A lysine near the end of a helix stands out at this site on the non-specific lipid-transfer protein of Amborella trichopoda. It offers both a charged tip and a hydrocarbon stem, beside a glutamate and a broad patch of nonpolar side chains. The design facing it is a helical minibinder of 93 residues.

Target sequence: MENIGPCVNYLVIKNGTGTPSTDCCTGVKNLKGMANTTENRRAICNCLENEAAKIPQIDPQAVKMLPEKCRVTLGFPISLNTTCSSIQ

Starting design: SSPRSILLSLKSDAQSAKSSLESMVSNGRSKYKKDIKSVEKTIKFIDKLIKKVDNGEEDDDDDEELAGLSLNEKIATLAMFLIAIPIIVAVNN

Co-folded model of the target and the binder:
Amino acid sequence: MENIGPCVNYLVIKNGTGTPSTDCCTGVKNLKGMANTTENRRAICNCLENEAAKIPQIDPQAVKMLPEKCRVTLGFPISLNTTCSSIQ
Amino acid sequence: SSPRSILLSLKSDAQSAKSSLESMVSNGRSKYKKDIKSVEKTIKFIDKLIKKVDNGEEDDDDDEELAGLSLNEKIATLAMFLIAIPIIVAVNN
């Protein structure tokens, strides 16, 4: 399954230094492909916030910058504290 | 929050994801059967980690995929894997 699991190295182990792996960025691109409706974008936001809150020592800035580092334009912000209901 | 409480929360999320996938399979979406097996393996791994935490055991880790990671790094890996399944369920159902 292609997902963002490989991003753990960049987000947690490397603390946002360097660049995300190809597998990580492929996962980010897959998320963009699923984000084709407002309902899907809000669902993605809620799932990310729910599980990311459980990750010890995750770097909030690395989460925020991940789409840009992968050269993916998601069309909505991701962060550990996004108000998901406000996403269009 | 303690590693044990985080692991219990991740187990709860995995069990919910499993139930949702089982519902999708019973509705004819058989391609998600592999995802059910993956989540079952994740639940077993979480249970193994909880047992080690409860017993105070050293992590003499014989899990080749996550060998060499600290407990917190294993938790982060589990959480990252568990993000994808609820998204798939939400998007496809």
């Amino acid at each position: 399954m292609e997902n963002i699991g490989p991003c753990v190295n960049y987000l947690v182990i490397k603390n946002g230094t360097g660049t995300p792996s190809t597998d990580c960025c492929t996962g980010v691109k897959n998320l963009k492909g699923m984000a084709n409706t407002t309902e899907n974008r809000r669902a993605i936001c809620n799932c990310l916030e729910n599980e990311a809150a459980k990750i010890p020592q995750i770097d909030p800035q690395a989460v925020k910058m991940l789409p840009e580092k992968c050269r993916v334009t998601l069309g909505f912000p991701i962060s550990l504290n996004t108000t998901c209901s406000s996403i269009q | 929050s303690s590693p044990r409480s985080i692991l219990l929360s991740l187990k709860s999320d995995a069990q919910s994801a499993k139930s949702s996938l089982e519902s999708m399979v019973s509705n004819g979406r058989s391609k998600y059967k592999k995802d059910i097996k993956s989540v079952e393996k994740t639940i077993k791994f979480i249970d193994k980690l909880i047992k080690k935490v409860d017993n105070g055991e050293e992590d003499d880790d014989d899990d080749e995929e996550l060998a060499g990671l600290s407990l917190n790094e294993k938790i982060a890996t589990l959480a990252m894997f568990l993000i994808a399944i609820p998204i798939i369920v939400a998007v496809n159902n």

All structures here are computed, and every effect on binding is inferred from those models rather than measured.

The lysine is the target's K54, which meets S9, L10 and D13 of the binder's first helix. The binder's third helix supplies the rest of the interface, running from the target's P56 and I13, past I55 and I4, to M34 and N40. Each round makes substitutions in the working design, the best binder predicted so far, which at first is the starting design.

Round 1 pairs D13Y with F81L, and is predicted to impair binding severely. The binder's D13 forms a salt bridge with the target's K54, while F81 rests against the target's G5. Tyrosine cannot supply that negative charge, a plausible cost, but the variant has no reliable placement and neither substitution can be blamed alone.

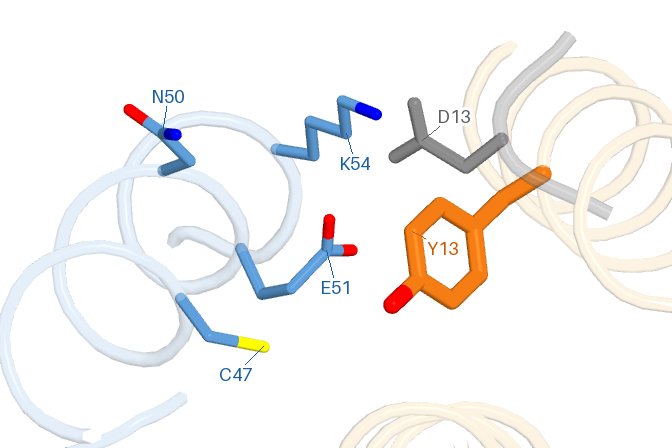
D13Y near the target's C47, N50, E51 and K54, with the old side chain gray, the new one orange and target residues blue. The close-ups each come from a single predicted structure, whose polar contacts are dashed; some don't hold up in repeat predictions, and the text doesn't count them.

In round 2, the predicted effect of L10I with D13N is to reduce binding greatly. Both original residues touch the target's K54, and the variant's contacts are uncertain. Asparagine keeps roughly the shape of aspartate without its charge, so the salt bridge is again a suspect.

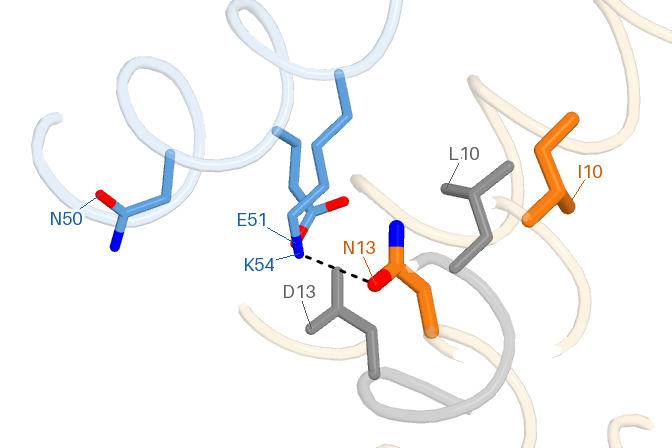
L10I and D13N beside the target's N50, E51 and K54.

Round 3 tries I83A, which makes for an essentially unchanged binder in the models. Isoleucine reaches the target's I4, L48 and E51, whereas alanine keeps only E51. The binder's M80 also loses the target's G5, but I87 picks up the target's L48, which may compensate. The substitution is not kept.

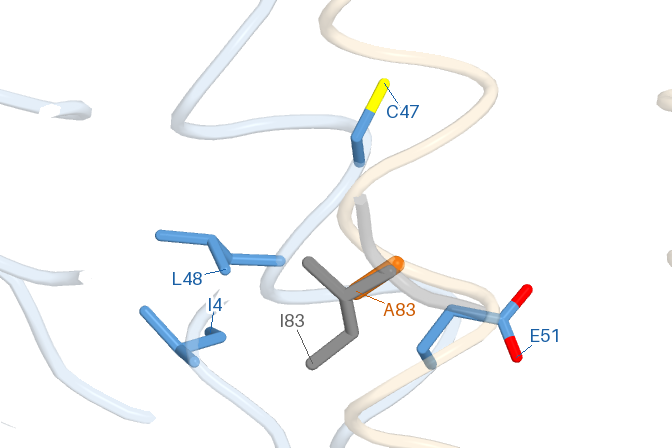
I83A among the target's I4, C47, L48 and E51.

The variant of round 4, F81V with A90F, is predicted to bind far worse than the working design. Valine puts a branched side chain, less suited to a helix, opposite the target's G5, and phenylalanine adds bulk where A90 only grazes the target's A43. Either could be harmful, but the modelled complex is too uncertain to say.

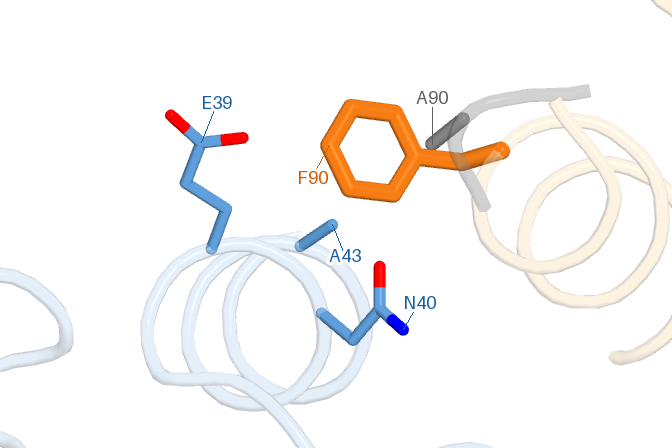
A90F near the target's E39, N40 and A43.

T77I with M80I, in round 5, is expected to weaken binding sharply. The binder's T77 just brushes the target's V8, but M80 spreads across the target's I4, G5, C7, V8 and I55. Isoleucine branches close to the backbone and may fit that surface poorly, although no dependable pose emerges to show it.

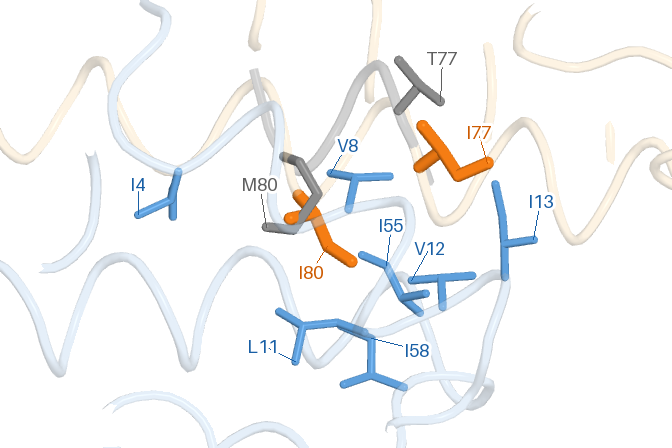
T77I and M80I facing the target's I4, V8, V12 and I55.

What N72L and F81V do to predicted binding in round 6 is reduce it greatly. The original residues lie against the target's P56 and G5 respectively, and their replacements cannot be placed with confidence. F81V is shared with round 4, which casts suspicion on it without isolating it.

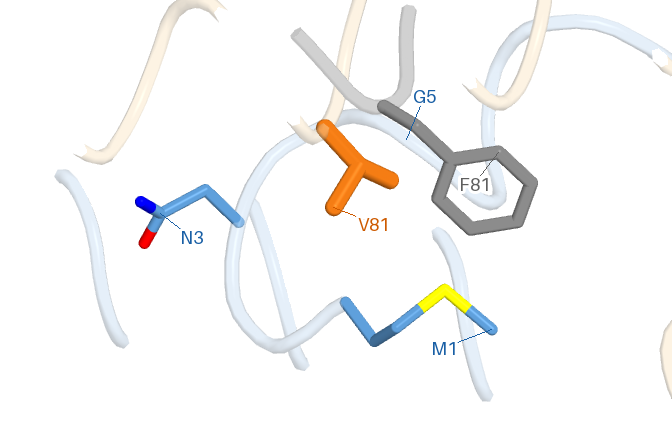
F81V beside the target's M1, N3 and G5.

Round 7 combines S9W and A84T, which make for a worse binder by prediction. Tryptophan removes the hydroxyl that hydrogen bonds to the target's K54, and threonine enlarges a residue already touching the target's N3. A lost bond and crowding are both reasonable guesses, since the new arrangement is unresolved.

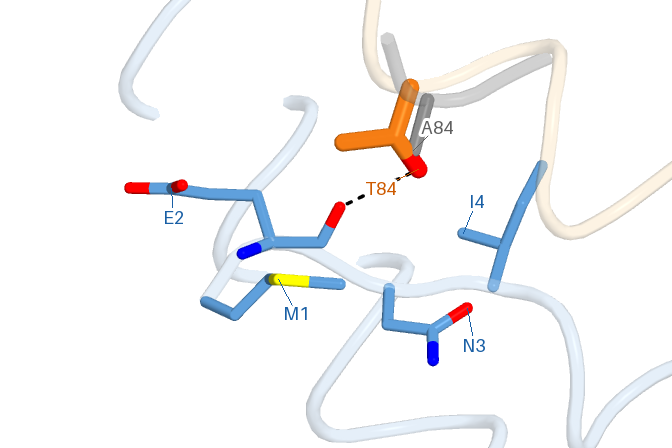
A84T beside the target's M1, E2, N3 and I4.

With M80I and I83L, the round 8 variant is expected to bind less well than the working design. The two binder positions sit a helical turn apart and share the target's I4. Both stay hydrophobic, yet the binder no longer settles convincingly on the target, suggesting that shape matters here as well as greasiness.

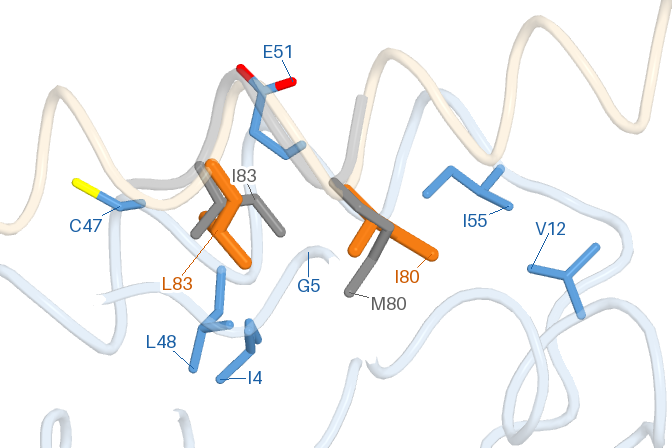
M80I and I83L among the target's I4, L48, E51 and I55.

In round 9, I6E with E73M is predicted to do great harm to binding. The binder's I6 is at the fringe of the target's K54, and E73 leans on the target's I13. A glutamate near lysine and a methionine near isoleucine both look compatible, so the old contacts do not explain the result, and the new ones are unreliable.

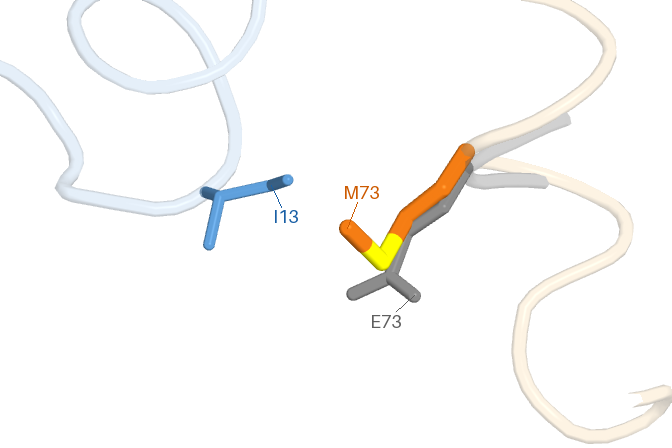
E73M beside the target's I13, with the variant laid onto the earlier design's pose.

L10I alone, in round 10, does essentially nothing to predicted binding and is not kept. Leucine lies against the target's K54, while isoleucine hardly reaches it. That contact appears dispensable, which points to D13N as the likelier cause of the loss in round 2.

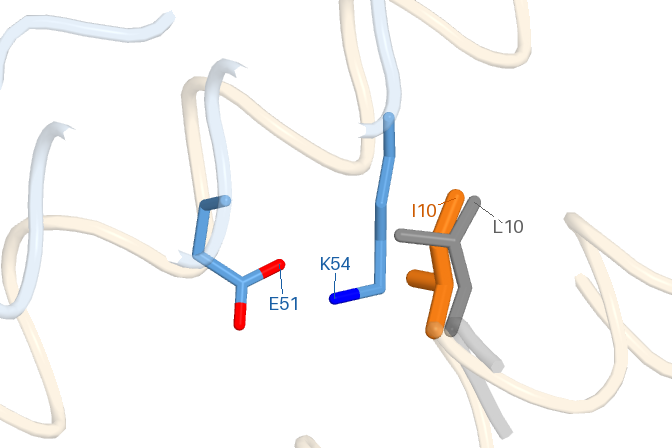
L10I near the target's E51 and K54.

Round 11 tries M80F, which makes for a far worse binder in the models. Flexible methionine fits among the target's I4, G5, C7, V8 and I55, whereas the phenylalanine variant finds no trustworthy placement. A rigid ring is probably too bulky for this space.

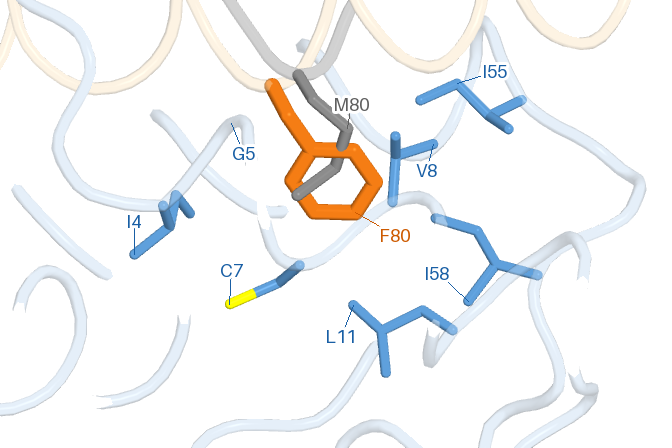
M80F among the target's I4, G5, C7, V8, L11 and I55.

The round 12 variant, M80L with I83A, is predicted to bind better than the working design. Leucine keeps the target's I4, C7, V8 and I55 and trades G5 for L11, while alanine touches the target's L48 and E51 but gives up I4. Since I83A alone is neutral, leucine is the likely source of the gain, though it may need the room alanine leaves. Branching farther from the backbone than isoleucine, and smaller than phenylalanine, it may simply fit best. Both substitutions enter the working design.

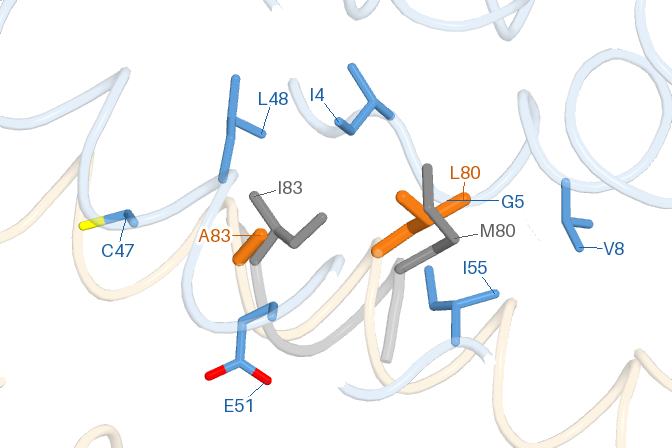
M80L and I83A among the target's I4, V8, L48, E51 and I55.

A83M with V91L, in round 13, is expected to impair binding. The binder's A83 meets the target's L48 and E51, and V91 meets the target's M34 and N40. Both replacements are larger and could hold the helix away from the surface, but the variant's position is too doubtful to confirm this.

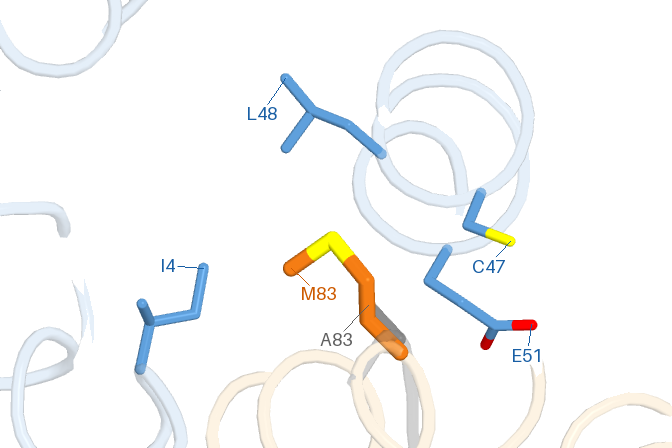
A83M facing the target's I4, C47, L48 and E51.

In round 14, the computed effect of F81S is to improve binding. Phenylalanine at this stage rests on the target's N3, whereas serine only skims N3 and G5. Reduced contact does not itself explain a gain, though a small polar group may sit more comfortably than a ring beside the target's polar N-terminal loop. F81S is carried forward.

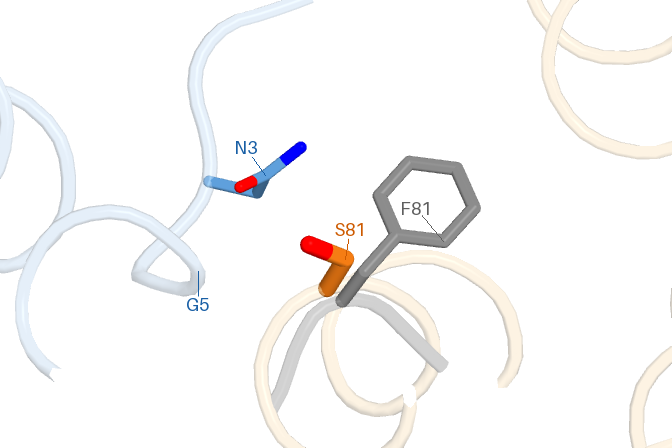
F81S beside the target's N3 and G5.

Round 15 brings I87F, which makes for a worse predicted binder. Isoleucine contacts the target's M34, I44, C47 and L48. Phenylalanine retains M34 and I44 but exchanges C47 and L48 for L31 and A43, suggesting that the ring cannot follow the contour that isoleucine fills.

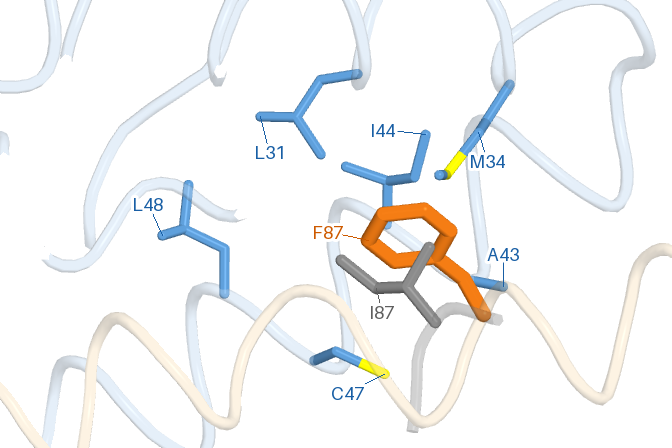
I87F among the target's L31, M34, A43, I44, C47 and L48.

Carrying D13R and S81D, the round 16 variant is modelled as a worse binder than the working design. Aspartate 13 pairs with the target's K54 while lying near the like-charged E51; arginine reverses this, bridging to E51 and confronting K54. The binder's D81 gains hydrogen bonds to the target's N3 and the backbone of G5, but S9 loses its bond to the target's K54, and A76 and A79 part from the target's I55 and E51 respectively. These losses may outweigh the new bonds.

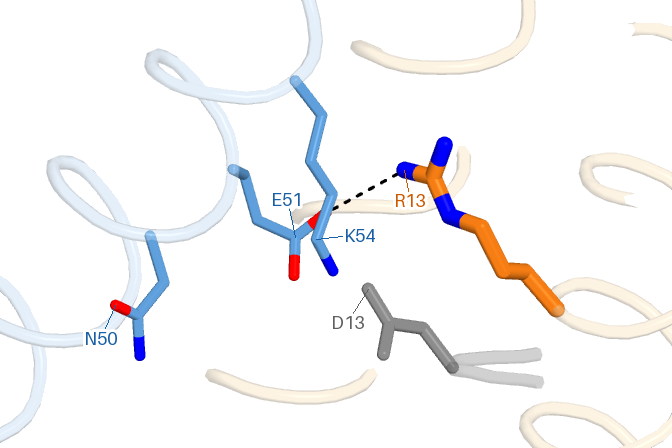
D13R beside the target's N50, E51 and K54.

In round 17, S38R with P86L is predicted to improve binding greatly. On the binder's second helix, S38 has no steady partner, whereas arginine forms a salt bridge with the target's E2 and a hydrogen bond to its backbone. P86 scarcely reaches the target's C47, while leucine lies against both C47 and E51; replacing proline may also steady the third helix. Nearby, the binder's I87 gains the target's L31, and I88 shifts from the target's M1 to E2. The credit cannot be divided, and both substitutions are kept.

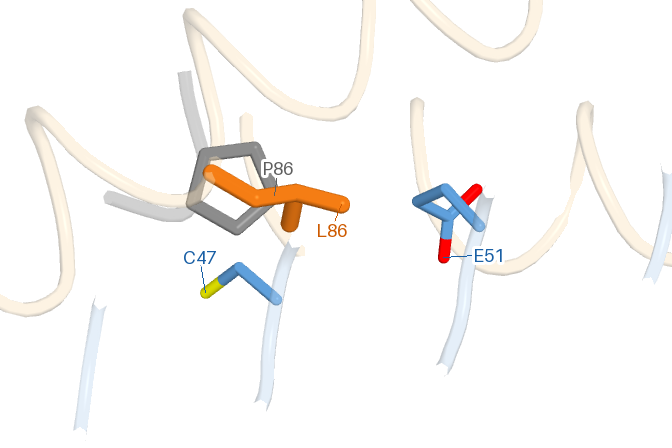
P86L beside the target's C47 and E51.

What L10Q and A79E do in round 18 is reduce predicted binding steeply. Glutamine gives up leucine's contact with the target's K54. Glutamate keeps alanine's contacts with the target's E51 and I55 and forms a salt bridge to K54, but brings negative charge close to E51. The binder's S9 also loses the target's K54, and N72 the target's P56. Repulsion and a disturbed grip on the lysine may together cost more than the bridge returns.

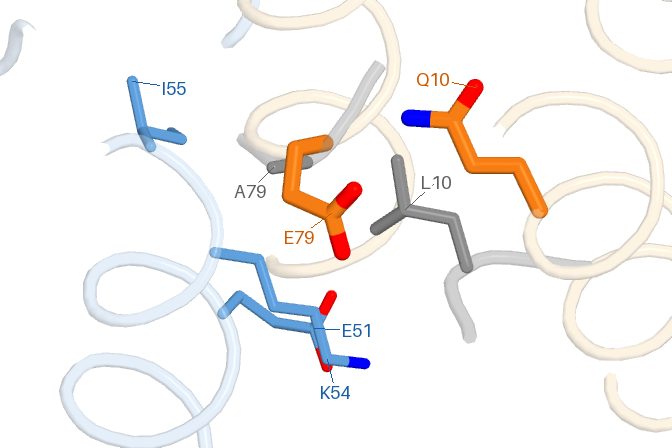
L10Q and A79E near the target's E51, K54 and I55.

Round 19 joins D13E to I87L, making for a worse binder in the models. Glutamate preserves the bridge to the target's K54 and adds a hydrogen bond to N50, still close to E51, although the binder's S9 no longer nestles against the lysine. Leucine holds the target's M34, I44 and C47 but loses L31 and L48. Thinner nonpolar contact is a plausible cause, though neither substitution is tested alone.

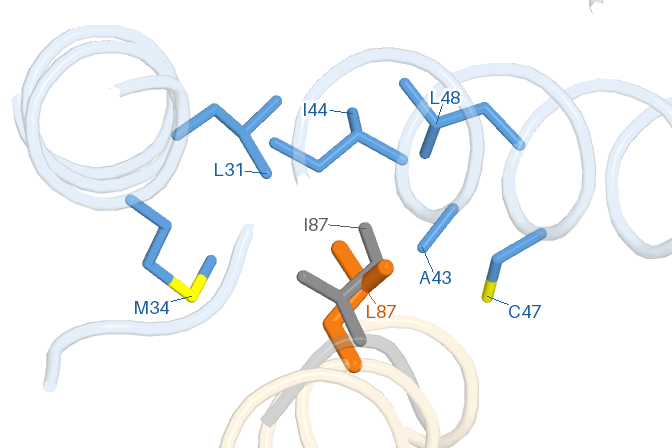
I87L among the target's L31, M34, I44, C47 and L48.

The best design overall is that of round 17, which carries S38R, M80L, F81S, I83A and P86L. Its interface is modelled with confidence, and it is predicted to bind far better than the starting design.

Final design: SSPRSILLSLKSDAQSAKSSLESMVSNGRSKYKKDIKRVEKTIKFIDKLIKKVDNGEEDDDDDEELAGLSLNEKIATLALSLAAILIIVAVNN

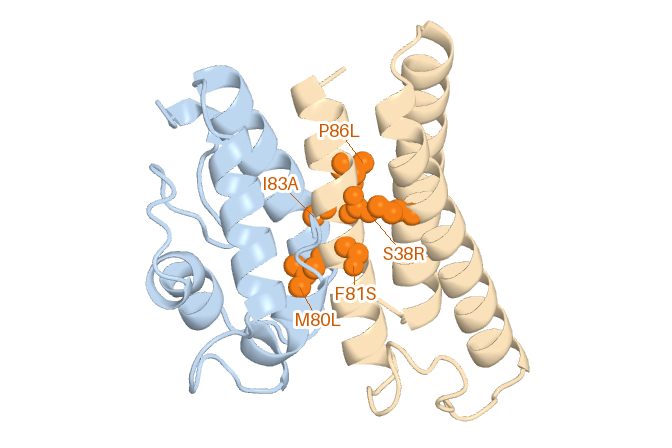
The final complex, with the target pale blue, the binder pale orange and the side chains that differ from the start as orange spheres.

For this target, the predictions favor a binder helix bearing aliphatic side chains of particular shapes. Leucine at 80 fits among the target's I4, C7, V8 and I55, and isoleucine at 87 spans the target's L31, M34, I44, C47 and L48. Small residues suit the positions around them: alanine at 79 and 83 against the target's E51, and serine at 81, which hydrogen bonds to the target's N3 in the final model. Leucine at 86, covering the target's C47, is favored jointly with arginine at 38, paired with the target's E2. On the first helix, the models favor keeping S9 and D13 as partners for the target's K54, while position 10 accepts leucine or isoleucine.

The predictions disfavor phenylalanine at binder positions 80 and 87, and prefer serine to it at 81. With less certainty, because these changes come in pairs, they also argue against isoleucine at 80, valine at 81, leucine at 87, glutamate at 79, and removing or reversing the charge at 13. A new salt bridge or hydrogen bond does not ensure better predicted binding when established contacts are lost along with it.